Designing a minibinder for a bacterial nucleoid-associated protein

The surface covered by the binder runs along the target's first helix, where hydrophobic side chains mix with positive charges, and extends to a loop and a later helix. The target is the nucleoid-associated protein UY92_C0014G0096, and the binder has 85 residues. Nothing here is measured: structures and outcomes alike come from computation.

Target sequence: MFNKLKQFKDLRDQAKELQSKLAEETVTVKTAGDKVILTLDGNLTLTALAIDDDLLSPDKKTKLQEAIKEAHADALKKIQRIMAMKMKEMGGLPNIPGLS

Starting binder: SLRKALKFYLKKAEKLQEALKKAEAPTLEDVVMIAKTIIAVGESLDEYERIKEEEGLSEEEEEALEEDFGKMASIIDFFIDYVNQ

In silico complex, binder last:
């Protein structure tokens, strides 16, 4: 356990650095006629969501829900494509735990 | 609780390990989950050490946690090998 403990702490630090680098990449997507604006980062975290007031009434509930779902699905595709392209351009994976 | 948290992450890690055995390369989603898992295990290990030293654990509790950490260490070794292939 003691040798494994030192290995886990080093790996945790490397994993945190990887998370920090992934957070530097973002995509922003707009749906519902630019009334829903959503940002994801490379950790697949929703970092921003802006909703136009026109969608904030009870009769717009379904439209808003579908617009957010659509924006999220589109942003997921885009961030995954961008990250795949960045890994290819660098000739390999970024600084991922266990690659060094 | 520490035991519940560790069991939760162990279950997720086992599921990811099985999926990766069938895949040729990790996706971005896989890389993100591997990083989260490693961090969560490290935090759980820090908490385990604190509880042992400051509060104490029964022999039964300690043995159960040591078993789960051992399983997790094996899976993390697999993740490292997988990423480095």
């Amino acid at each position: 356990m003691f040798n494994k403990l030192k290995q886990f702490k080093d790996l945790r630090d490397q994993a945190k650095e990887l998370q920090s680098k992934l957070a530097e990449e973002t995509v922003t997507v707009k749906t519902a006629g630019d009334k829903v604006i959503l940002t994801l980062d490379g950790n697949l975290t929703l970092t921003a969501l802006a909703i136009d007031d026109d969608l904030l009434s009870p009769d717009k509930k379904t439209k808003l829900q579908e617009a957010i779902k659509e924006a999220h699905a589109d942003a997921l595709k885009k961030i995954q494509r961008i990250m795949a392209m960045k890994m290819k351009e660098m000739g390999g994976l970024p600084n991922i735990p266990g690659l060094s | 609780s520490l035991r519940k948290a560790l069991k939760f992450y162990l279950k997720k890690a086992e599921k990811l390990q099985e999926a990766l055995k069938k895949a040729e390369a990790p996706t971005l989603e896989d890389v993100v989950m591997i990083a989260k898992t490693i961090i969560a295990v490290g935090e759980s290990l820090d908490e385990y050490e604190r509880i042992k030293e400051e509060e104490g654990l029964s022999e039964e509790e300690e043995e159960a946690l040591e078993e789960d950490f051992g399983k997790m260490a094996s899976i993390i070794d697999f993740f490292i090998d997988y990423v480095n292939q």

Each mutant is made from, and compared with, the template, meaning the best design so far. All substitutions are in the binder.

Does E to A at position 29, with I to N at position 38, improve predicted binding?

Prediction: No, binding declines. Both lie in binder helix 2. A29 only grazes target L44, which E29 rested against, and polar N38 gives up isoleucine's packing with target L11 and A15. Either loss could be responsible.

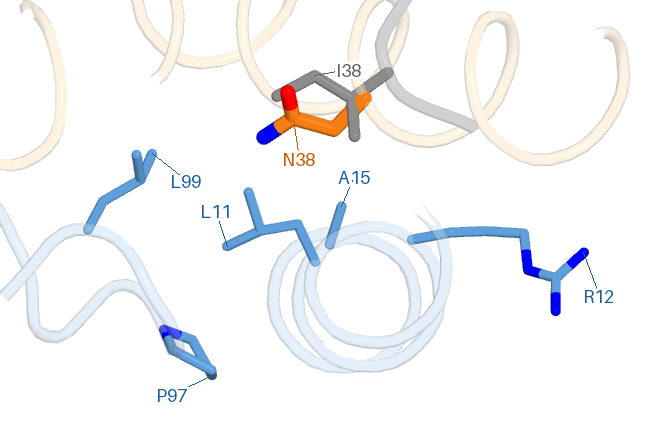
I to N at position 38 near target L11, R12 and A15, with the old side chain gray, the new orange and the target blue. Throughout, dashed lines are the polar contacts of just the one model drawn; the description keeps to bonds found in a majority of the models.

Suppose someone swaps in T to V at position 37 and I to K at position 39. Is that an upgrade?

Prediction: No, a downgrade. Position 37 makes no lasting contact either way. I39 sits against target R12, A15, K16 and Q19, whereas K39 hardly reaches them and the binder shifts. Repulsion between positive charges may contribute.

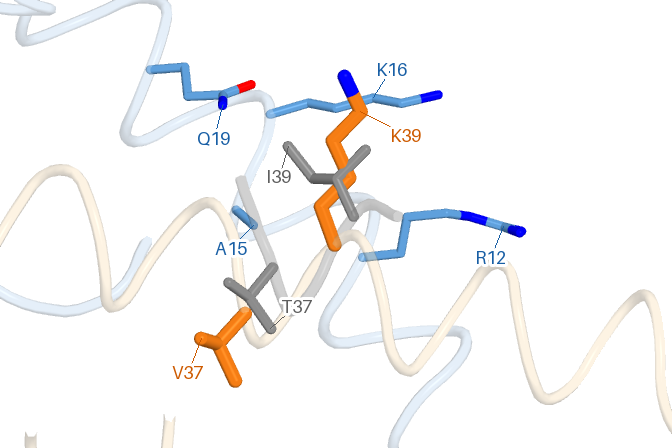
I to K at position 39 and T to V at position 37, with target R12, A15, K16 and Q19.

Is the mutant with A to M at position 73 predicted to bind more strongly?

Prediction: No, it appears comparable. In binder helix 3, methionine keeps alanine's contact with target K4 but loses target F8. New helix 2 contacts with target R12 may compensate.

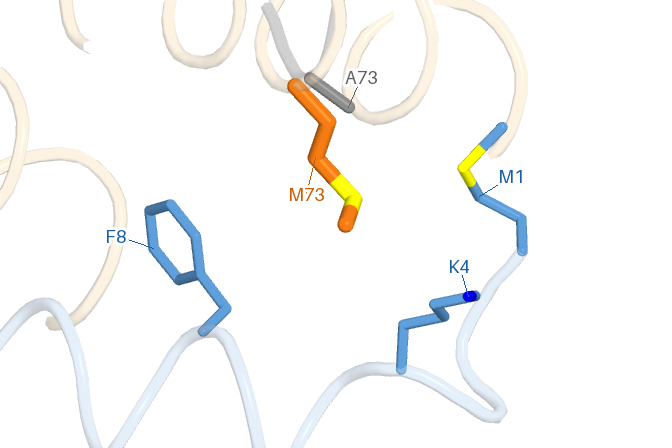
A to M at position 73, with target M1, K4 and F8.

With I to V at position 39 and E to L at position 66, does the modelled binder hold on more tightly?

Prediction: Seemingly not; its grip stays similar. The shorter V39 retains target A15 and K16 but not R12 or Q19, while position 66 trades target M1 for F2. A smaller hydrophobic residue at 39 seems tolerable in this pairing.

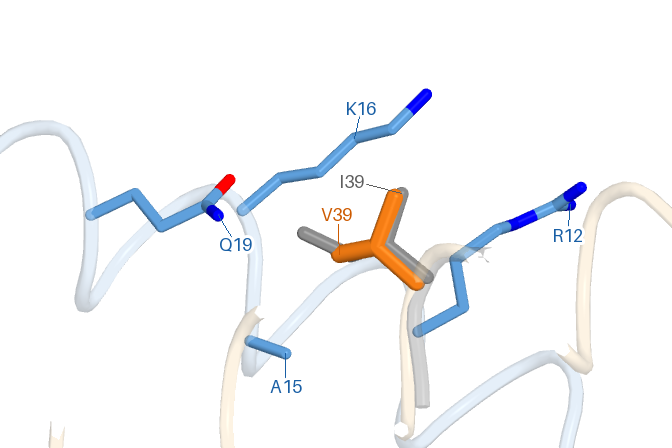
I to V at position 39, with target R12, A15, K16 and Q19.

Should I worry that L to A at position 28, with A to D at position 73, might wreck binding?

Prediction: No, binding seems unaffected. A28, in helix 2, loses target L44 but keeps Q80 and M83, while D73 forms a salt bridge with target K4. Loss and gain may cancel.

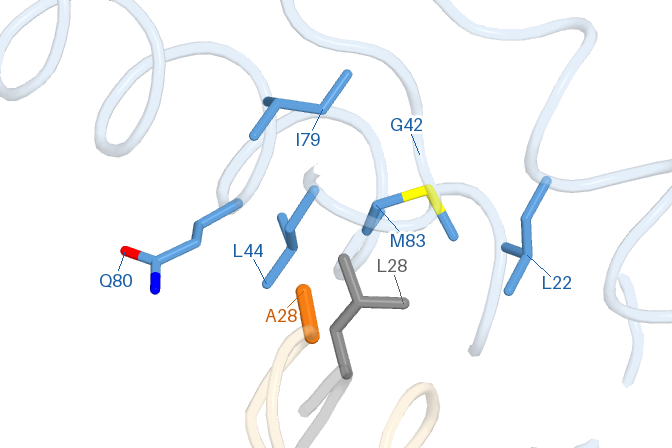
L to A at position 28, with target L44, Q80 and M83.

Could you tell me whether E to K at position 29, with I to H at position 38, improves predicted binding?

Prediction: Yes, binding improves, and this becomes the template. K29 still leans on target L44. H38 keeps target L11 and exchanges A15 for P97, so its ring may help hold the target's tail. Binder L28 also gains target I79. This mutant cannot divide the credit between its substitutions.

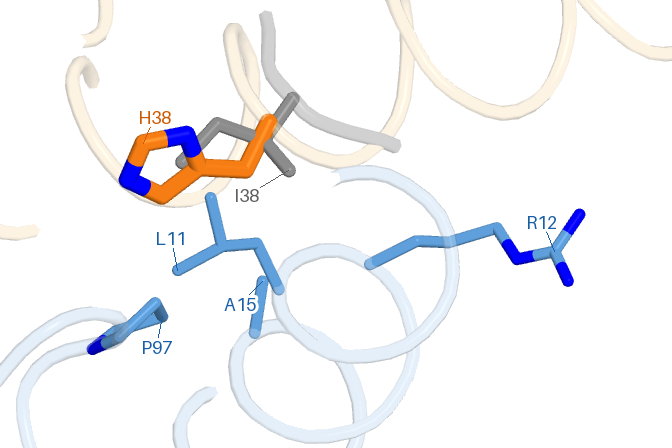
I to H at position 38, with target L11, A15 and P97.

Would swapping in P to E at position 26 be an upgrade?

Prediction: No, a large downgrade. P26, in the loop before helix 2, touches target L93, and the mutant cannot be placed reliably on the target. Proline may supply both a rigid turn and a nonpolar surface.

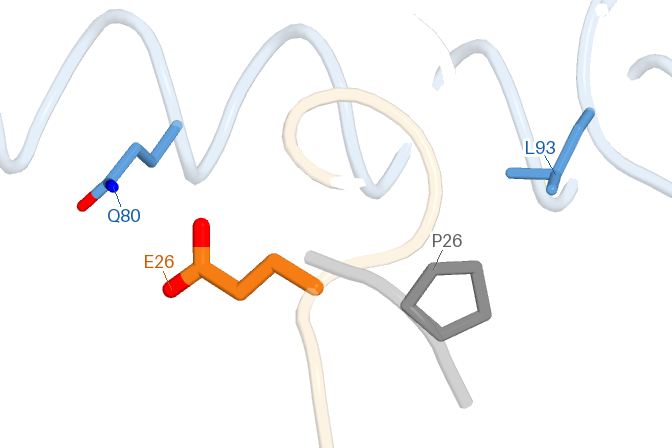
P to E at position 26, overlaid on the earlier pose, with target Q80 and L93.

Is stronger binding expected from V to I at position 31?

Prediction: Yes, it appears stronger, and the substitution is kept. This helix 2 position still contacts target L93 but no longer I96. Elsewhere, binder N84 gains hydrogen bonds to target S100, though binder V83 loses target L99. The larger side chain may reseat the target's tail.

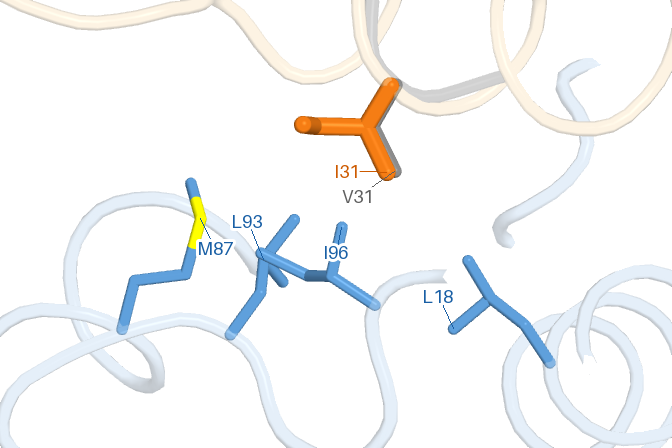
V to I at position 31, with target L93 and I96.

Do E to M at position 43 and D to S at position 77 tighten the modelled grip?

Prediction: Seemingly not; it loosens greatly, and no dependable arrangement emerges. In the template, E43 brushes target R12 and K16, and D77 forms a salt bridge with target K4. Removing two acids facing a positive helix is a plausible cause, but their effects cannot be separated.

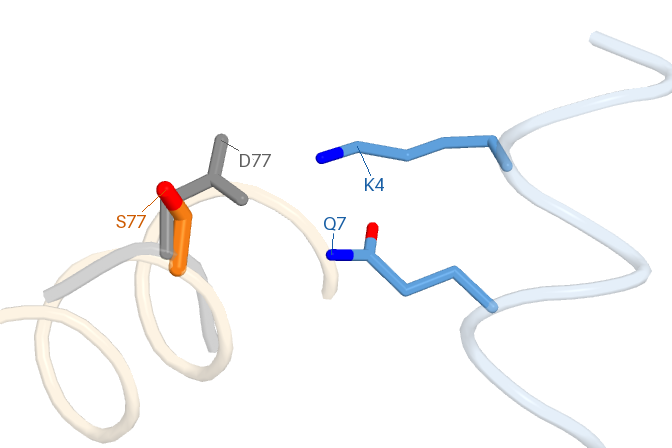
D to S at position 77, overlaid on the earlier pose, with target K4 and Q7.

I'm worried about E to D at position 43. Should I be?

Prediction: No, it should enhance binding, and it joins the template. Where glutamate only skimmed target R12, aspartate forms a salt bridge. Binder I39 and the backbone of binder G42 also engage that arginine. The shorter acid apparently puts its charge in a better place.

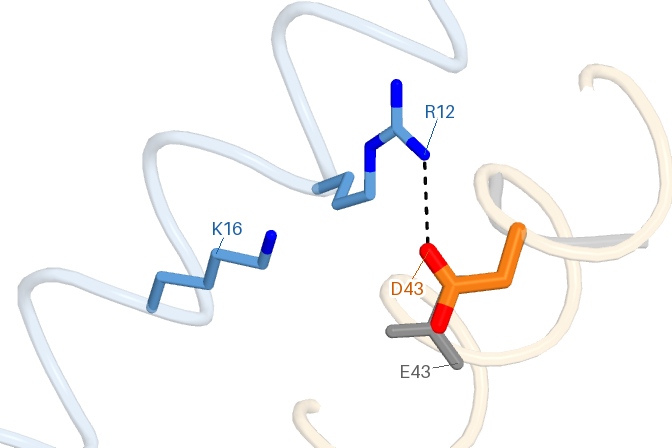
E to D at position 43, with target R12 and K16.

Has predicted binding improved with I to F at position 80?

Prediction: No, it has declined. In helix 3, isoleucine lightly touches target Q7, L11 and G98. Phenylalanine settles against G98, but binder N84 loses its hydrogen bonds to target S100, suggesting that the ring displaces the tail.

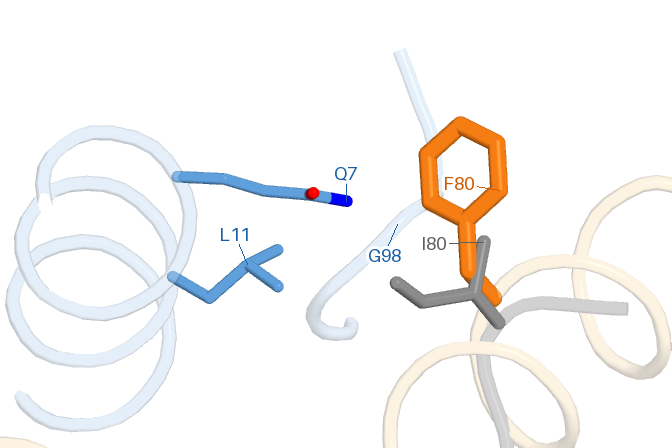
I to F at position 80, with target Q7, L11 and G98.

Suppose we swap in V to M at position 32. Is that an upgrade?

Prediction: No, a steep downgrade. Methionine keeps valine's contact with target N43 and adds L44, but binder K29 loses target L44 and binder L28 trades target Q80 for M87. The longer side chain probably crowds its helix 2 neighbours.

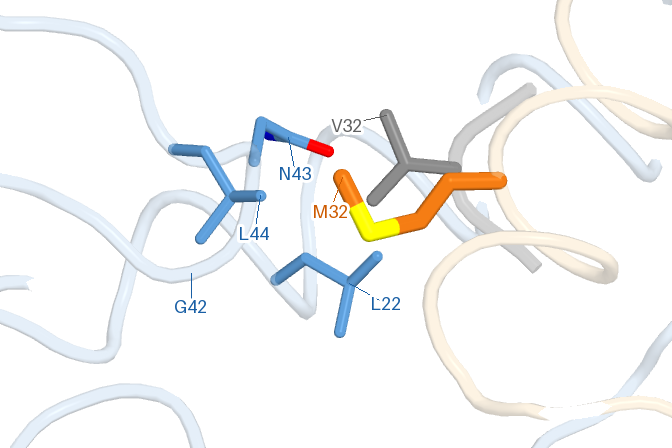
V to M at position 32, with target N43 and L44.

Is the mutant with G to V at position 42 expected to bind more strongly?

Prediction: No, it appears far weaker. The glycine backbone hydrogen-bonds to target R12. Valine loses that bond and scarcely meets target R12 and A15, and the binder sits differently. There seems to be no room for a branched side chain.

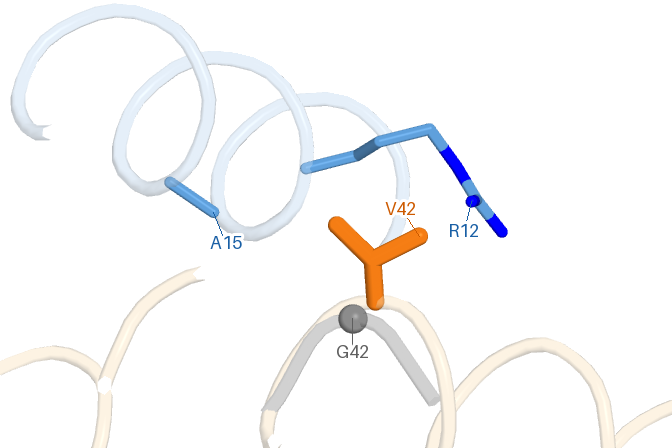
G to V at position 42, the old binder overlaid on the new pose, with target R12 and A15.

Does A to K at position 23 give a tighter modelled hold?

Prediction: Seemingly not; the hold is much the same. Neither residue at this loop position makes persistent contact with the target, which probably explains the indifference.

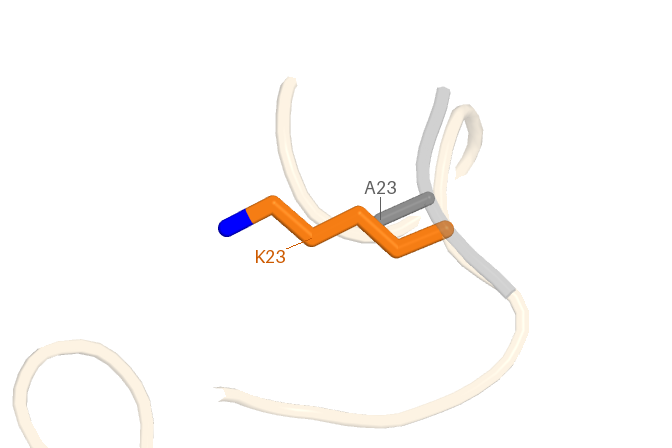
A to K at position 23, with no target residue near enough to draw.

Might I to Q at position 31 wreck binding?

Prediction: Binding is expected to worsen. Glutamine still reaches target L93, but binder H38, V83 and N84 lose contacts with target P97, I96 and G98, respectively. A polar amide seems to support the tail less well than isoleucine.

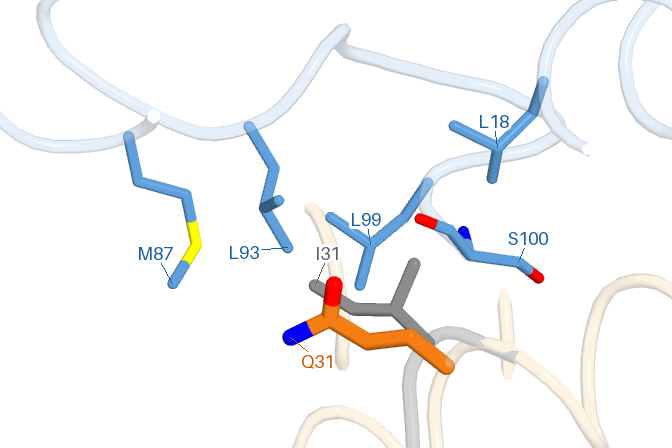
I to Q at position 31, with target M87, L93 and L99.

Could you tell me if L to E at position 28 improves predicted binding?

Prediction: No, it declines sharply. Leucine nestles among target L44, Q80 and M83. Glutamate instead forms a salt bridge with target R81, with the binder repositioned. Since alanine was tolerated earlier, albeit with another substitution, charge in this largely nonpolar patch is the likelier problem than size.

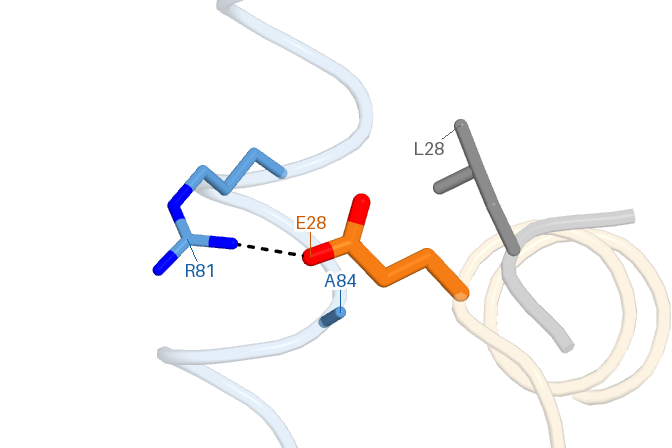
L to E at position 28, the old binder overlaid on the new pose, with target R81 and A84.

Would I to E at position 39 be an upgrade?

Prediction: No, a major downgrade. Glutamate stays against target R12 and K16 and hydrogen-bonds to Q19, but loses A15 and forms no salt bridge. Together with the lysine and valine mutants, this suggests a need for nonpolar packing despite the surrounding charges.

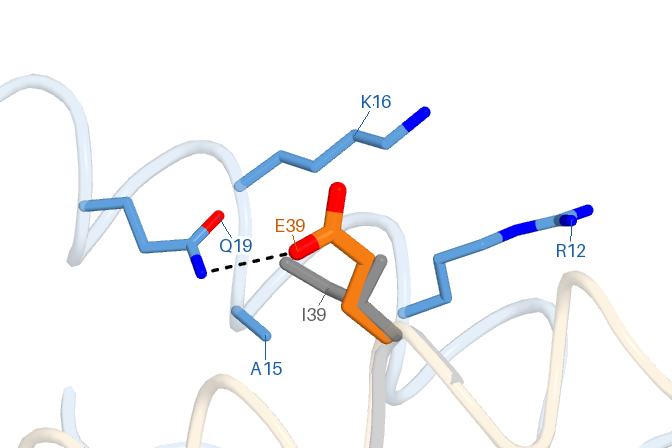
I to E at position 39, with target R12, A15, K16 and Q19.

Is I to D at position 76 predicted to strengthen binding?

Prediction: No, it appears weaker. This helix 3 residue leaves target F8 for L11, and binder V83 and N84 lose tail contacts, despite some gains elsewhere. An acid is probably a poor cover for an aromatic ring.

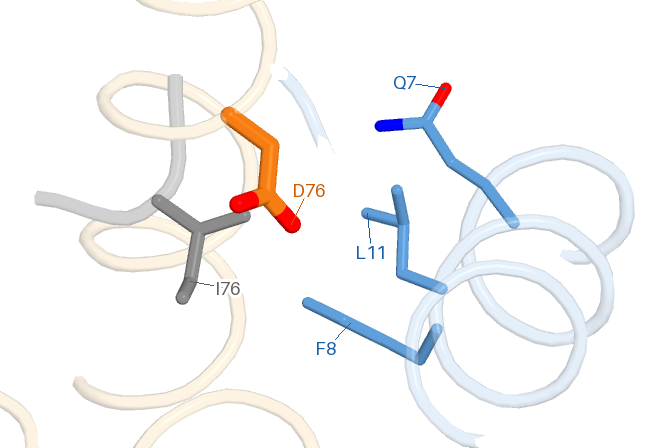
I to D at position 76, with target Q7, F8 and L11.

With H to I at position 38, does the modelled binder hold on more tightly?

Prediction: Seemingly not; its grip loosens. Restoring isoleucine keeps target L11 and regains A15 but loses P97, and binder N84 sheds hydrogen bonds to target G98 and S100. Because K29 stays, this shows that histidine itself helps in this template.

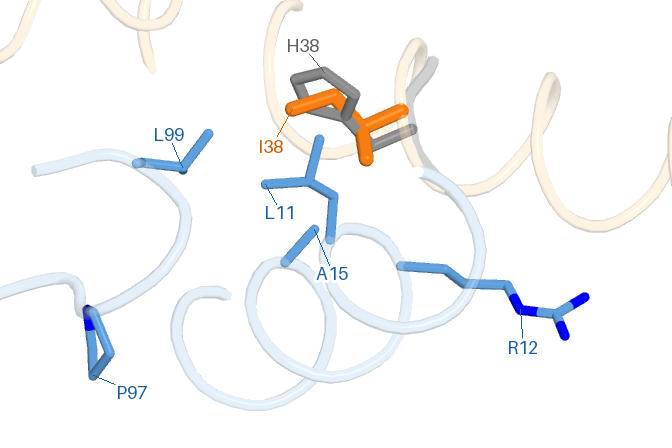
H to I at position 38, with target L11, A15 and P97.

The best design carries E to K at position 29, V to I at position 31, I to H at position 38 and E to D at position 43. It is predicted to bind far better than the starting binder, with a confidently modelled interface.

Final binder: SLRKALKFYLKKAEKLQEALKKAEAPTLKDIVMIAKTHIAVGDSLDEYERIKEEEGLSEEEEEALEEDFGKMASIIDFFIDYVNQ

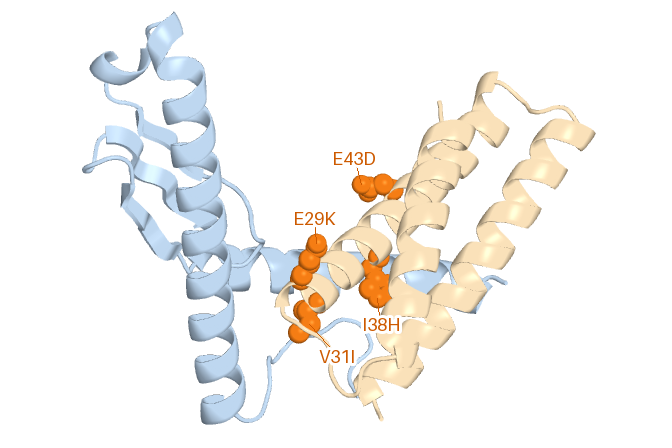
The final complex, target pale blue and binder pale orange, with changed side chains as orange spheres.

Along the target's first helix, the predictions favor hydrophobic cover: binder V41, L45 and I76 over target F8, and binder I39 against target A15 and its neighbours. They favor acids at the basic residues, with binder D43 and D46 at target R12 and binder D77 at target K4, and glycine at binder position 42 for a close approach.

Around the target's loop and later helix, they favor nonpolar binder L28 and compact V32, with P26 retained before helix 2. The target's tail appears best held by binder I31 and H38, supported by hydrogen bonds from binder N84. They argue against charge at binder positions 26, 28, 39 and 76, a polar residue at 31, and extra bulk at 32, 42 and 80, even when the new side chain makes a contact of its own.